# Side-chain swaps in a minibinder against a SnoaL-like domain

The target is a SnoaL-like domain protein from Rhodobacterales: MNPKEIMQKYFISFERGDWEDFRNLHSHNVIVHLNGIHKLSGRYSGFTDFMDNLVSKISTIFPKKFSVTPLKMINEDNEIFIHAIVLADRLEAYFAYRATIENGKIAKLWIYSDSQKLANSFQT

The starting design is a 65-residue minibinder: MKPLSELPRPERRAVIEQQIRDLKEIRAAVARFIRLNAGNPQAVREELEMYDAIERALARLRAKL

Predicted complex (target, then binder):
């Protein structure tokens, strides 16, 4: 799979909750960053940390649906840059992503949310 | 999609030029994030890092033309 196909499957598997497929796209030692200053912001080291402490919590906060739709994906060398729109209950926001692909796996991932909108959406 | 090295040169150039245009759009989106978060030093720092990464990627794409 080329880097664009990897990231397309990332968003599809995340939206569908196909967590085995989602796991298989990542290096075990993936580093994930989420921007901002809120309860989910920070650095997640390894896929298990990312899954348990960010992805699972997003599913809990937005139990019905948290959809991410890529609008543009640009691959350059082993990097991919993404502009996306996120839709969930009480959330409509643009996100940007930067990822590095190594050995056919996501090795590093930066998620750049509209941090104010995302923080506000935590209040239900 | 085929690797860029397998495309005829005019097609390869057109693909790279479209990548540059699209990446400039992402840069513009990140610039908007920077403006929206100007009062939040942590958020601006991270968005500035993304902006710089995009600038480096643009430089590499331009070198391939």
């Amino acid at each position: 799979m080329n880097p664009k196909e990897i990231m397309q499957k990332y968003f599809i598997s995340f939206e569908r909750g196909d967590w085995e497929d989602f796991r298989n796209l990542h290096s075990h030692n993936v580093i994930v960053h989420l921007n901002g200053i809120h309860k989910l912001s920070g650095r997640y080291s390894g896929f298990t940390d990312f899954m348990d402490n960010l992805v699972s919590k997003i599913s809990t906060i937005f139990p019905k649906k948290f959809s991410v739709t890529p609008l543009k994906m640009i691959n350059e060398d082993n990097e991919i840059f993404i502009h996306a729109i996120v839709l969930a209950d009480r959330l409509e926001a643009y996100f940007a992503y930067r990822a590095t692909i190594e050995n056919g796996k996501i090795a590093k991932l930066w998620i750049y949310s509209d941090s104010q909108k995302l923080a506000n959406s935590f209040q239900t | 999609m085929k690797p860029l090295s397998e495309l005829p040169r005019p097609e390869r150039r057109a693909v790279i030029e479209q990548q540059i245009r699209d990446l400039k759009e992402i840069r513009a989106a990140v610039a908007r994030f920077i403006r929206l978060n100007a009062g939040n030093p942590q958020a601006v720092r991270e968005e500035l890092e993304m902006y710089d990464a995009i600038e480096r990627a643009l430089a590499r794409l331009r070198a391939k033309l």

The site lies mainly on the target's strands, which present hydrophobic Ile74 and Phe81, aromatic Tyr94 and Tyr112, and charged Lys72, Glu76, Glu79 and Arg98. Loops add Asn35, Gly36, Ile37, Asp77 and Asp114, and a helix adds Ser115. The binder lays two helices across this surface.

Each effect described here rests on a model's assessment of the interface, so structures and outcomes alike are computed, not measured. Every trial swaps binder residues in the baseline, the best design so far, and is compared with it.

## Trial 1: isoleucine 26 to valine, alanine 53 to glycine

This pair of swaps ranks lower than the baseline. Ile26, on helix 1, rests against the target's Lys72, Ile74, Phe81 and Ile82, while Ala53, on helix 2, meets target Phe81 and Arg98. The variant cannot be placed reliably. Both swaps remove hydrophobic surface, and glycine tends to destabilize helices, so either could be responsible.

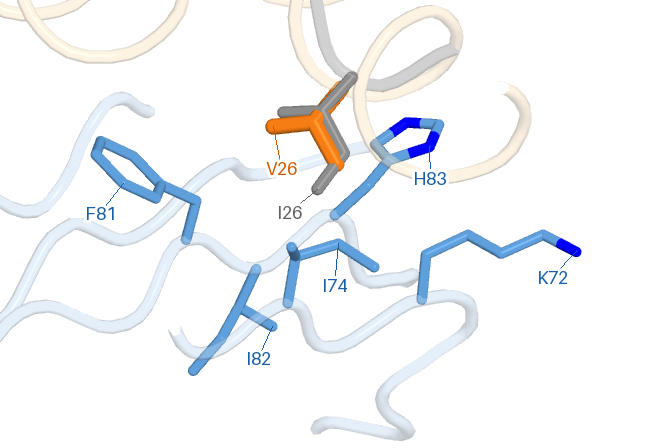
Isoleucine 26 to valine, with the old side chain gray, the new one orange, and target residues, including Lys72, Ile74 and Phe81, blue. In every panel, a dashed line is a polar contact in that particular model; the discussion ignores those that don't recur across predictions.

## Trial 2: methionine 50 to tryptophan, arginine 60 to tyrosine

With these helix 2 swaps, the design underperforms badly in silico. Met50 lies against the target's Phe81, Arg98 and Tyr112, and Arg60 forms salt bridges with target Glu76, Asp77 and Glu79. No dependable binding arrangement emerges. Tryptophan may crowd the space that flexible methionine fills, and tyrosine lacks arginine's charge, but the effects cannot be separated.

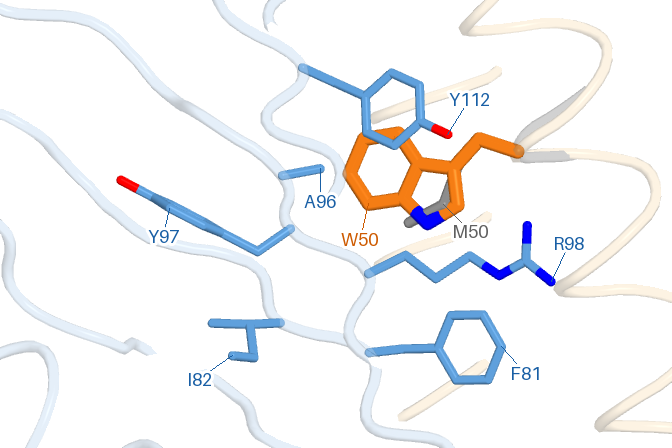
Methionine 50 to tryptophan, laid onto the earlier design's pose, near target Phe81, Arg98 and Tyr112.

## Trial 3: glutamate 17 to glutamine

The variant ranks level with the baseline and is not kept. Neither side chain at this helix 1 position holds a lasting contact with the target, which probably explains why the charge matters little. Elsewhere, binder Phe33 picks up target Asp114 with no evident benefit.

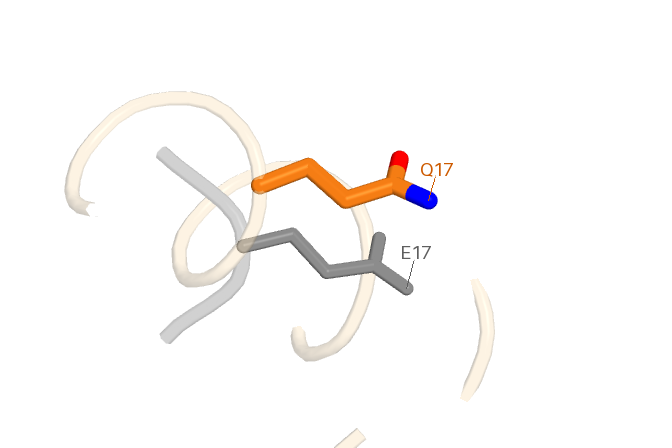
Glutamate 17 to glutamine, with no target residue close enough to be drawn.

## Trial 4: alanine 53 to isoleucine

Isoleucine here ranks lower. It meets the same target residues as alanine, Phe81 and Arg98. Although binder Phe33 gains target Asp114, binder Leu23 loses target Ile74 and binder Ala57 loses target Glu76. The branched side chain may hold the helices slightly away from the strands.

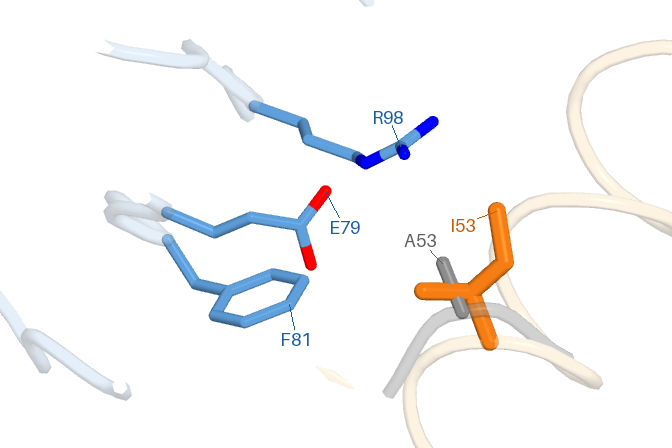
Alanine 53 to isoleucine, beside target Glu79, Phe81 and Arg98.

## Trial 5: alanine 57 to tyrosine

This helix 2 swap underperforms in silico. Ala57 sits against the target's Glu76 and Phe81. Tyrosine keeps these, reaches target Ile74 and Asn75, and hydrogen bonds to the Asn75 backbone. Helix 1 also gains contacts with target Asp114 and Ser115.

However, binder Leu23 leaves target Ile74, binder Ala53 leaves target Arg98, and binder Glu25 loses its salt bridge to target Lys72. The ring seems to win its contacts at the expense of the existing fit.

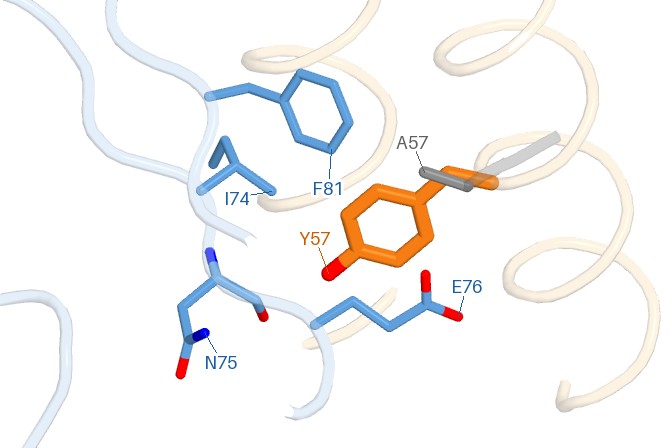
Alanine 57 to tyrosine, among target Ile74, Asn75, Glu76 and Phe81.

## Trial 6: alanine 57 to glutamine

Glutamine ranks far lower than the baseline. Where alanine nestles against target Glu76 and Phe81, the longer amide leaves the binder's placement uncertain. Both replacements suggest that this position favors a small side chain. Glutamine is smaller than tyrosine, so its polarity beside Phe81 may add to the cost.

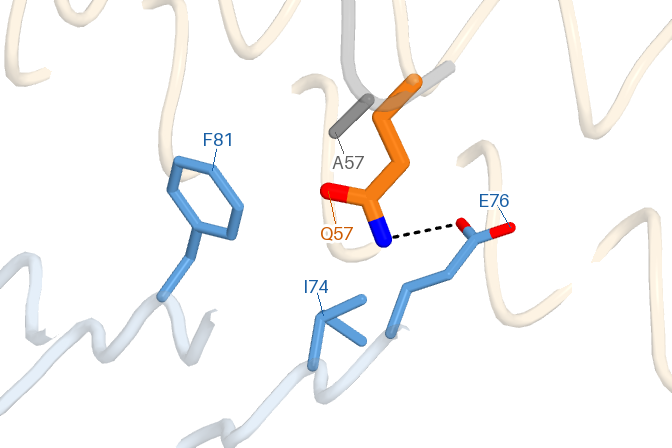
Alanine 57 to glutamine, near target Ile74, Glu76 and Phe81.

## Trial 7: glutamate 46 to glutamine

This variant outperforms the baseline in silico and takes its place. Glu46, on helix 2, simply leans on the target's Asn35. Glutamine keeps that contact, hydrogen bonds to the Asn35 backbone and reaches target Tyr112. The two side chains have nearly the same shape, but the neutral amide can donate a hydrogen bond as well as accept one, which plausibly suits an exposed loop backbone.

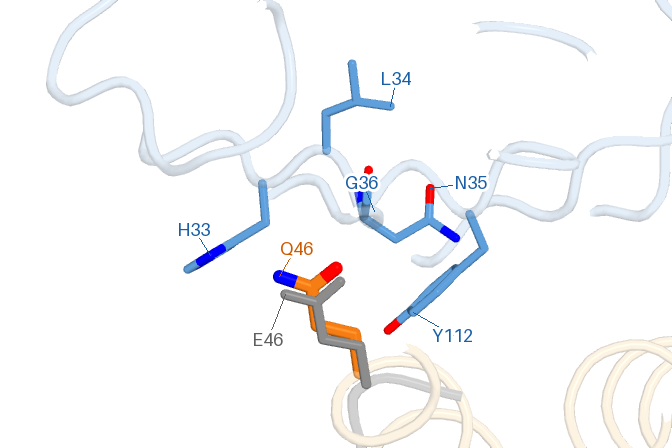
Glutamate 46 to glutamine, beside target Asn35, Gly36 and Tyr112.

## Trial 8: leucine 23 to lysine, glutamine 46 to arginine

Together, these swaps rank much lower. Leu23, on helix 1, covers the target's Ile74 and Phe81, while Gln46 engages target Asn35 and Tyr112. The model finds no convincing placement for the variant. Lysine brings charge to a hydrophobic patch, and arginine may be too long for the loop contact, so either could be at fault.

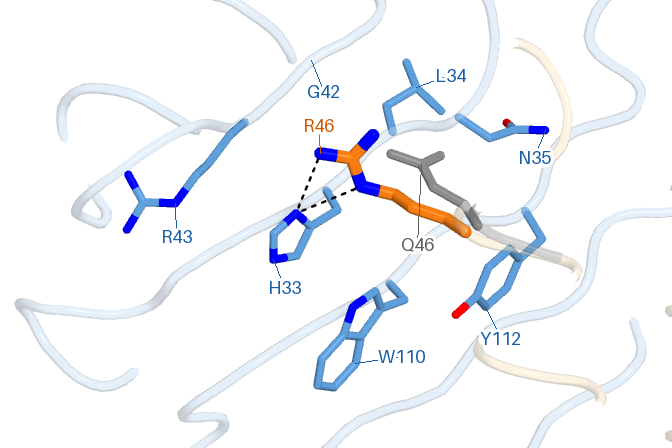
Glutamine 46 to arginine, near target Asn35, Arg43, Trp110 and Tyr112.

## Trial 9: arginine 60 to methionine

On its own, this swap underperforms by a wide margin in silico. Methionine still lies against the target's Glu76, but the salt bridges to target Glu76, Asp77 and Glu79 disappear. Binder Gln46 also stops packing against target Asn35, while binder Gln19 gains target Ile74. The acidic cluster appears to need a positive partner, which also fits the result with tyrosine in trial 2.

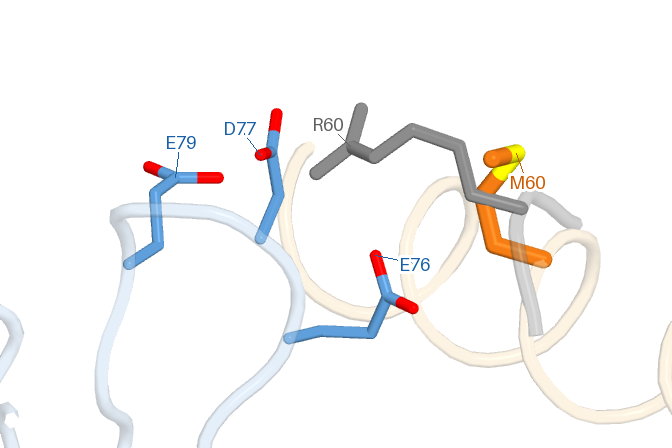
Arginine 60 to methionine, facing target Glu76, Asp77 and Glu79.

## Trial 10: glutamine 42 to tryptophan

The ranking is essentially unchanged, and the baseline stays. Gln42, on helix 2, rests on the target's Ile37, whereas tryptophan finds no lasting partner. Binder Phe33 again picks up target Asp114. The glutamine contact seems to contribute little.

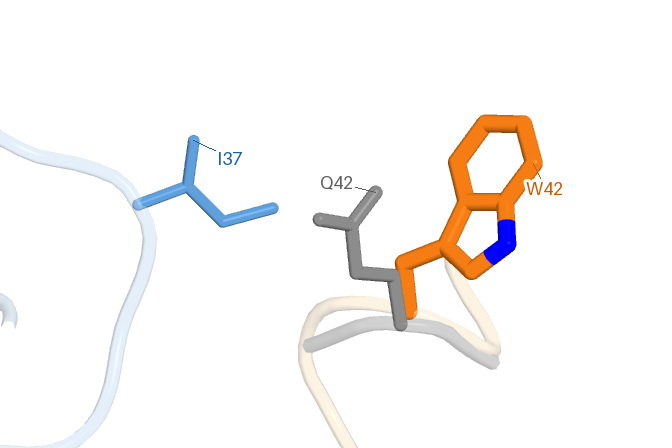
Glutamine 42 to tryptophan, near target Ile37.

## Trial 11: alanine 43 to valine

Valine ranks far higher, and this variant becomes the baseline. Ala43, on helix 2, only grazes the target's Ile37. Valine settles against both Gly36 and Ile37 of that loop. Because glycine has no side chain, it leaves its backbone open to close packing, and valine's extra methyl groups probably fill a gap there.

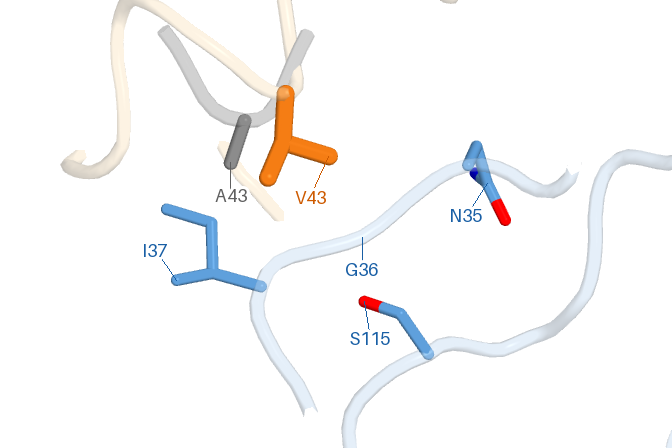
Alanine 43 to valine, beside target Asn35, Gly36 and Ile37.

## Trial 12: arginine 32 to histidine, isoleucine 54 to lysine

The double swap underperforms severely in silico. Arg32, on helix 1, only brushes the target's His83, while Ile54, on helix 2, lies against target Phe81. The predicted complex is too uncertain to read contacts from. Putting charge into the hydrophobic contact at Phe81 is the likelier cause, though neither swap is tested alone.

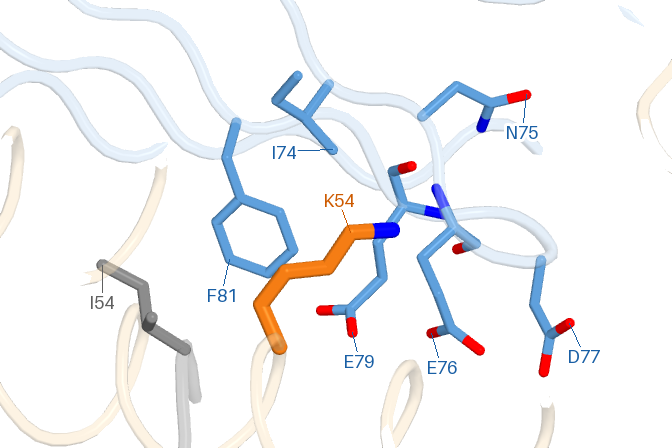
Isoleucine 54 to lysine, laid onto the earlier design's pose, near target Ile74, Glu76 and Phe81.

## Trial 13: asparagine 37 to tyrosine

The tyrosine variant ranks lower. Binder Asn37, on helix 1, makes only glancing contact with the target's Ser115. Tyrosine hydrogen bonds to target Asp114 and lies against it and Gln116, but binder Phe33 loses target Phe95 and Tyr112. The new ring may displace its neighbor on the helix.

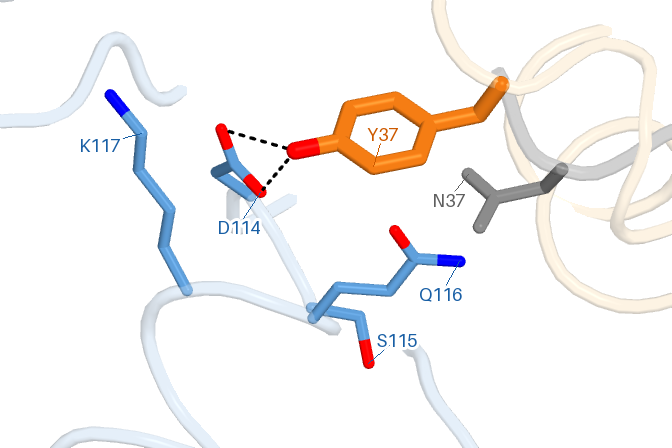
Asparagine 37 to tyrosine, beside target Asp114, Ser115 and Gln116.

## Trial 14: asparagine 37 to histidine, glutamine 46 to valine

This combination ranks far below the baseline. Histidine gives up the faint contact with target Ser115. In the current baseline, Gln46 lies against target Asn35 and hydrogen bonds to the backbone of target Gly36. Valine cannot make that bond and instead meets target His33, Trp110 and Tyr112.

Contacts along helix 1 also shift, including the loss of target Tyr94 by binder Phe33. Losing the loop hydrogen bond is a plausible cause, but histidine may contribute.

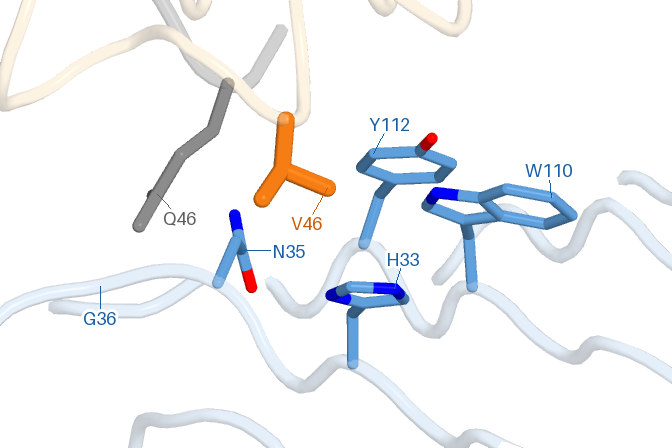
Glutamine 46 to valine, among target His33, Asn35, Trp110 and Tyr112.

## Trial 15: glutamate 47 to valine, methionine 50 to phenylalanine

These helix 2 swaps underperform in silico. Glu47 hydrogen bonds to the target's Asn35, whereas valine only skims Asn35 and Tyr112. Phe50 keeps methionine's target partners, Phe81, Arg98 and Tyr112, and adds Ala96 and Tyr97. The broader packing may not repay the lost hydrogen bond, or the rigid ring may itself fit less well.

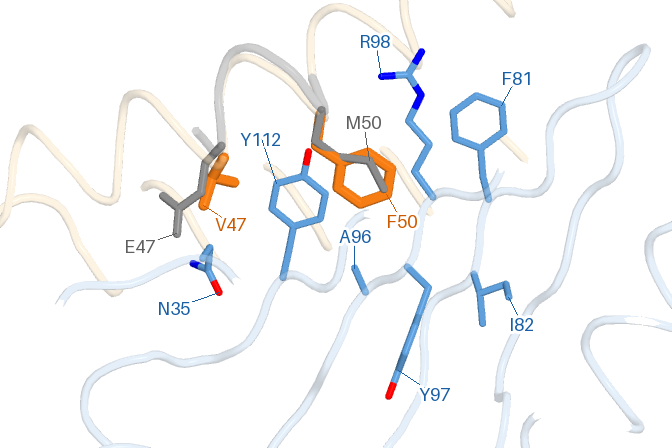
Methionine 50 to phenylalanine and glutamate 47 to valine, near target Asn35, Phe81, Arg98 and Tyr112.

## Trial 16: leucine 23 to asparagine, glutamate 47 to tyrosine

The resulting design ranks much lower. Asn23 keeps leucine's contact with target Ile74 but loses Phe81. Tyr47 trades the hydrogen bond to target Asn35 for one to the backbone of target Ser113, and lies against Tyr112. Binder Phe33 loses target Tyr112, and binder Ala57 loses target Glu76. Reduced cover over Phe81 and the lost loop bond could each matter.

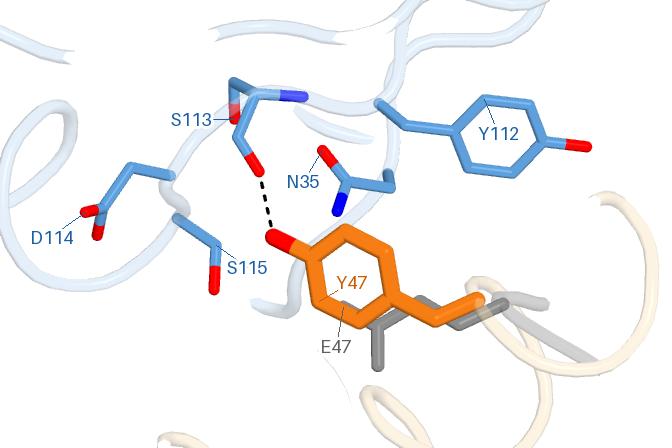
Glutamate 47 to tyrosine, near target Asn35, Tyr112 and Ser113.

## Trial 17: isoleucine 26 to tyrosine, leucine 61 to phenylalanine

In silico, this pair underperforms heavily. In the baseline, Ile26 lies against the target's Lys72, Phe81 and Ile82, and Leu61, on helix 2, rests on target Glu76. The variant has no well-defined position on the target. A ring at the enclosed position 26 may be too bulky, although the swap at 61 cannot be excluded.

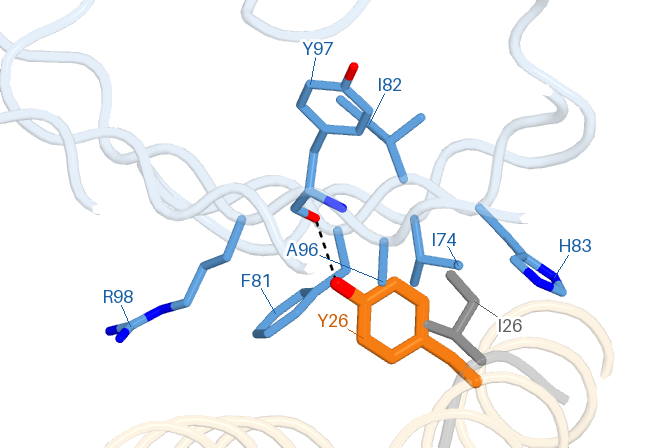
Isoleucine 26 to tyrosine, among target Ile74, Phe81, Ile82 and His83.

## Trial 18: glutamate 47 to aspartate, leucine 61 to tyrosine

The variant ranks lower. Asp47 preserves the hydrogen bond to target Asn35. Tyr61 keeps leucine's contact with target Glu76, adds Ile74 and hydrogen bonds to the Asn75 backbone. Meanwhile, binder Ile26 exchanges target Lys72 for His83, and binder Ala57 loses target Glu76. Either the shorter acid or the larger ring may pull the helices out of their earlier fit.

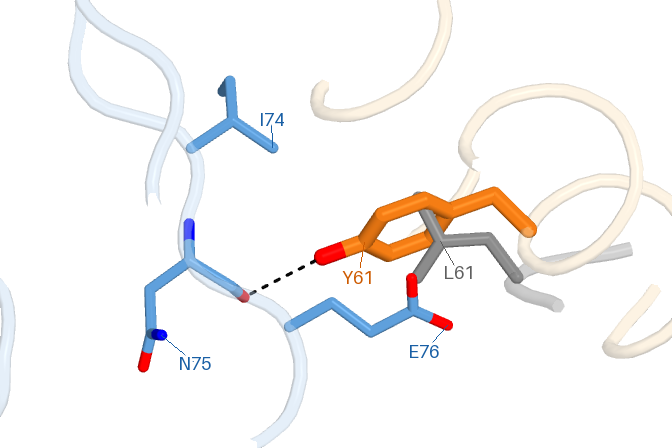
Leucine 61 to tyrosine, beside target Ile74, Asn75 and Glu76.

## Trial 19: phenylalanine 33 to leucine, asparagine 37 to serine

These helix 1 swaps outperform the baseline in silico and are kept. Phe33 meets the target's Tyr94, Phe95, Tyr112 and Asp114, of which leucine retains only Tyr112 and Asp114. Ser37 drops the marginal contact with target Ser115. Binder Gln19 regains its hydrogen bond to the target's Asn75 backbone, while binder Ala53 loses target Phe81 and binder Lys64 loses its salt bridge to target Glu76.

These contacts do not readily explain the gain. Smaller side chains may let the helix sit more comfortably, but neither swap can be credited alone.

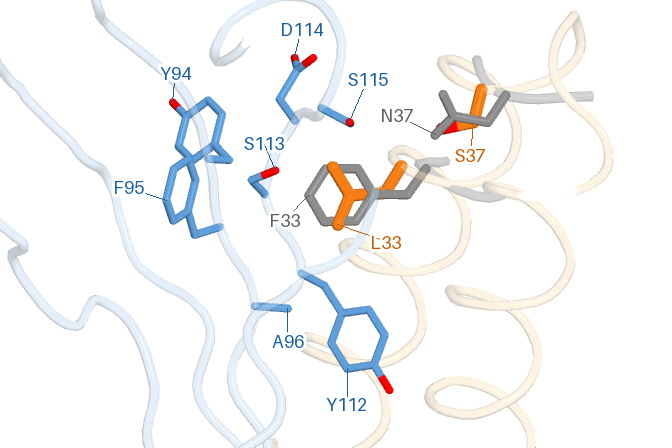
Phenylalanine 33 to leucine and asparagine 37 to serine, near target Tyr94, Tyr112, Asp114 and Ser115.

## The final design

The best design overall is the variant from trial 19: MKPLSELPRPERRAVIEQQIRDLKEIRAAVARLIRLSAGNPQVVRQELEMYDAIERALARLRAKL

It carries phenylalanine 33 to leucine, asparagine 37 to serine, alanine 43 to valine and glutamate 46 to glutamine. It ranks far higher than the starting design, and its interface is predicted with confidence.

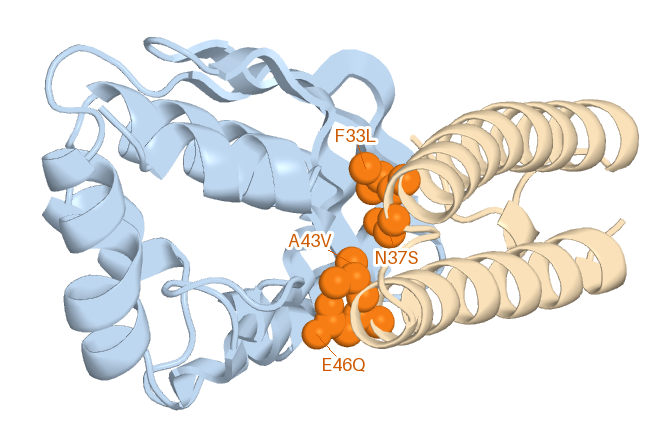
The whole final complex, with the target pale blue, the binder pale orange, and side chains that differ from the start as orange spheres.

## What the predictions favor against this target

Around the target's Ile74 and Phe81, the predictions favor medium-sized hydrophobic side chains: binder Leu23, Ile26, Met50 and Ile54. The evidence here comes from paired swaps, so the individual roles are less certain. Single swaps support keeping alanine at binder positions 53 and 57, close against the strands.

The target's acidic cluster of Glu76, Asp77 and Glu79 favors positive charge, above all binder Arg60, with Lys64 alongside. On the other flank, binder Asp22 and Glu25 pair with target Lys72, though neither is varied.

The target loop from Asn35 to Ile37 yields the clearest gains. It favors compact, hydrophobic valine at binder position 43 and hydrogen-bonding glutamine at 46, with Glu47 bonding to target Asn35. Near target Tyr112 and Asp114, the smaller binder residues Leu33 and Ser37 are favored as a pair.

The changes to avoid are removing the charge at binder position 60, enlarging 53 or 57, and probably placing polar or charged groups over target Phe81. Added aromatic rings also call for caution: several make new contacts, yet no variant that introduces one ranks higher.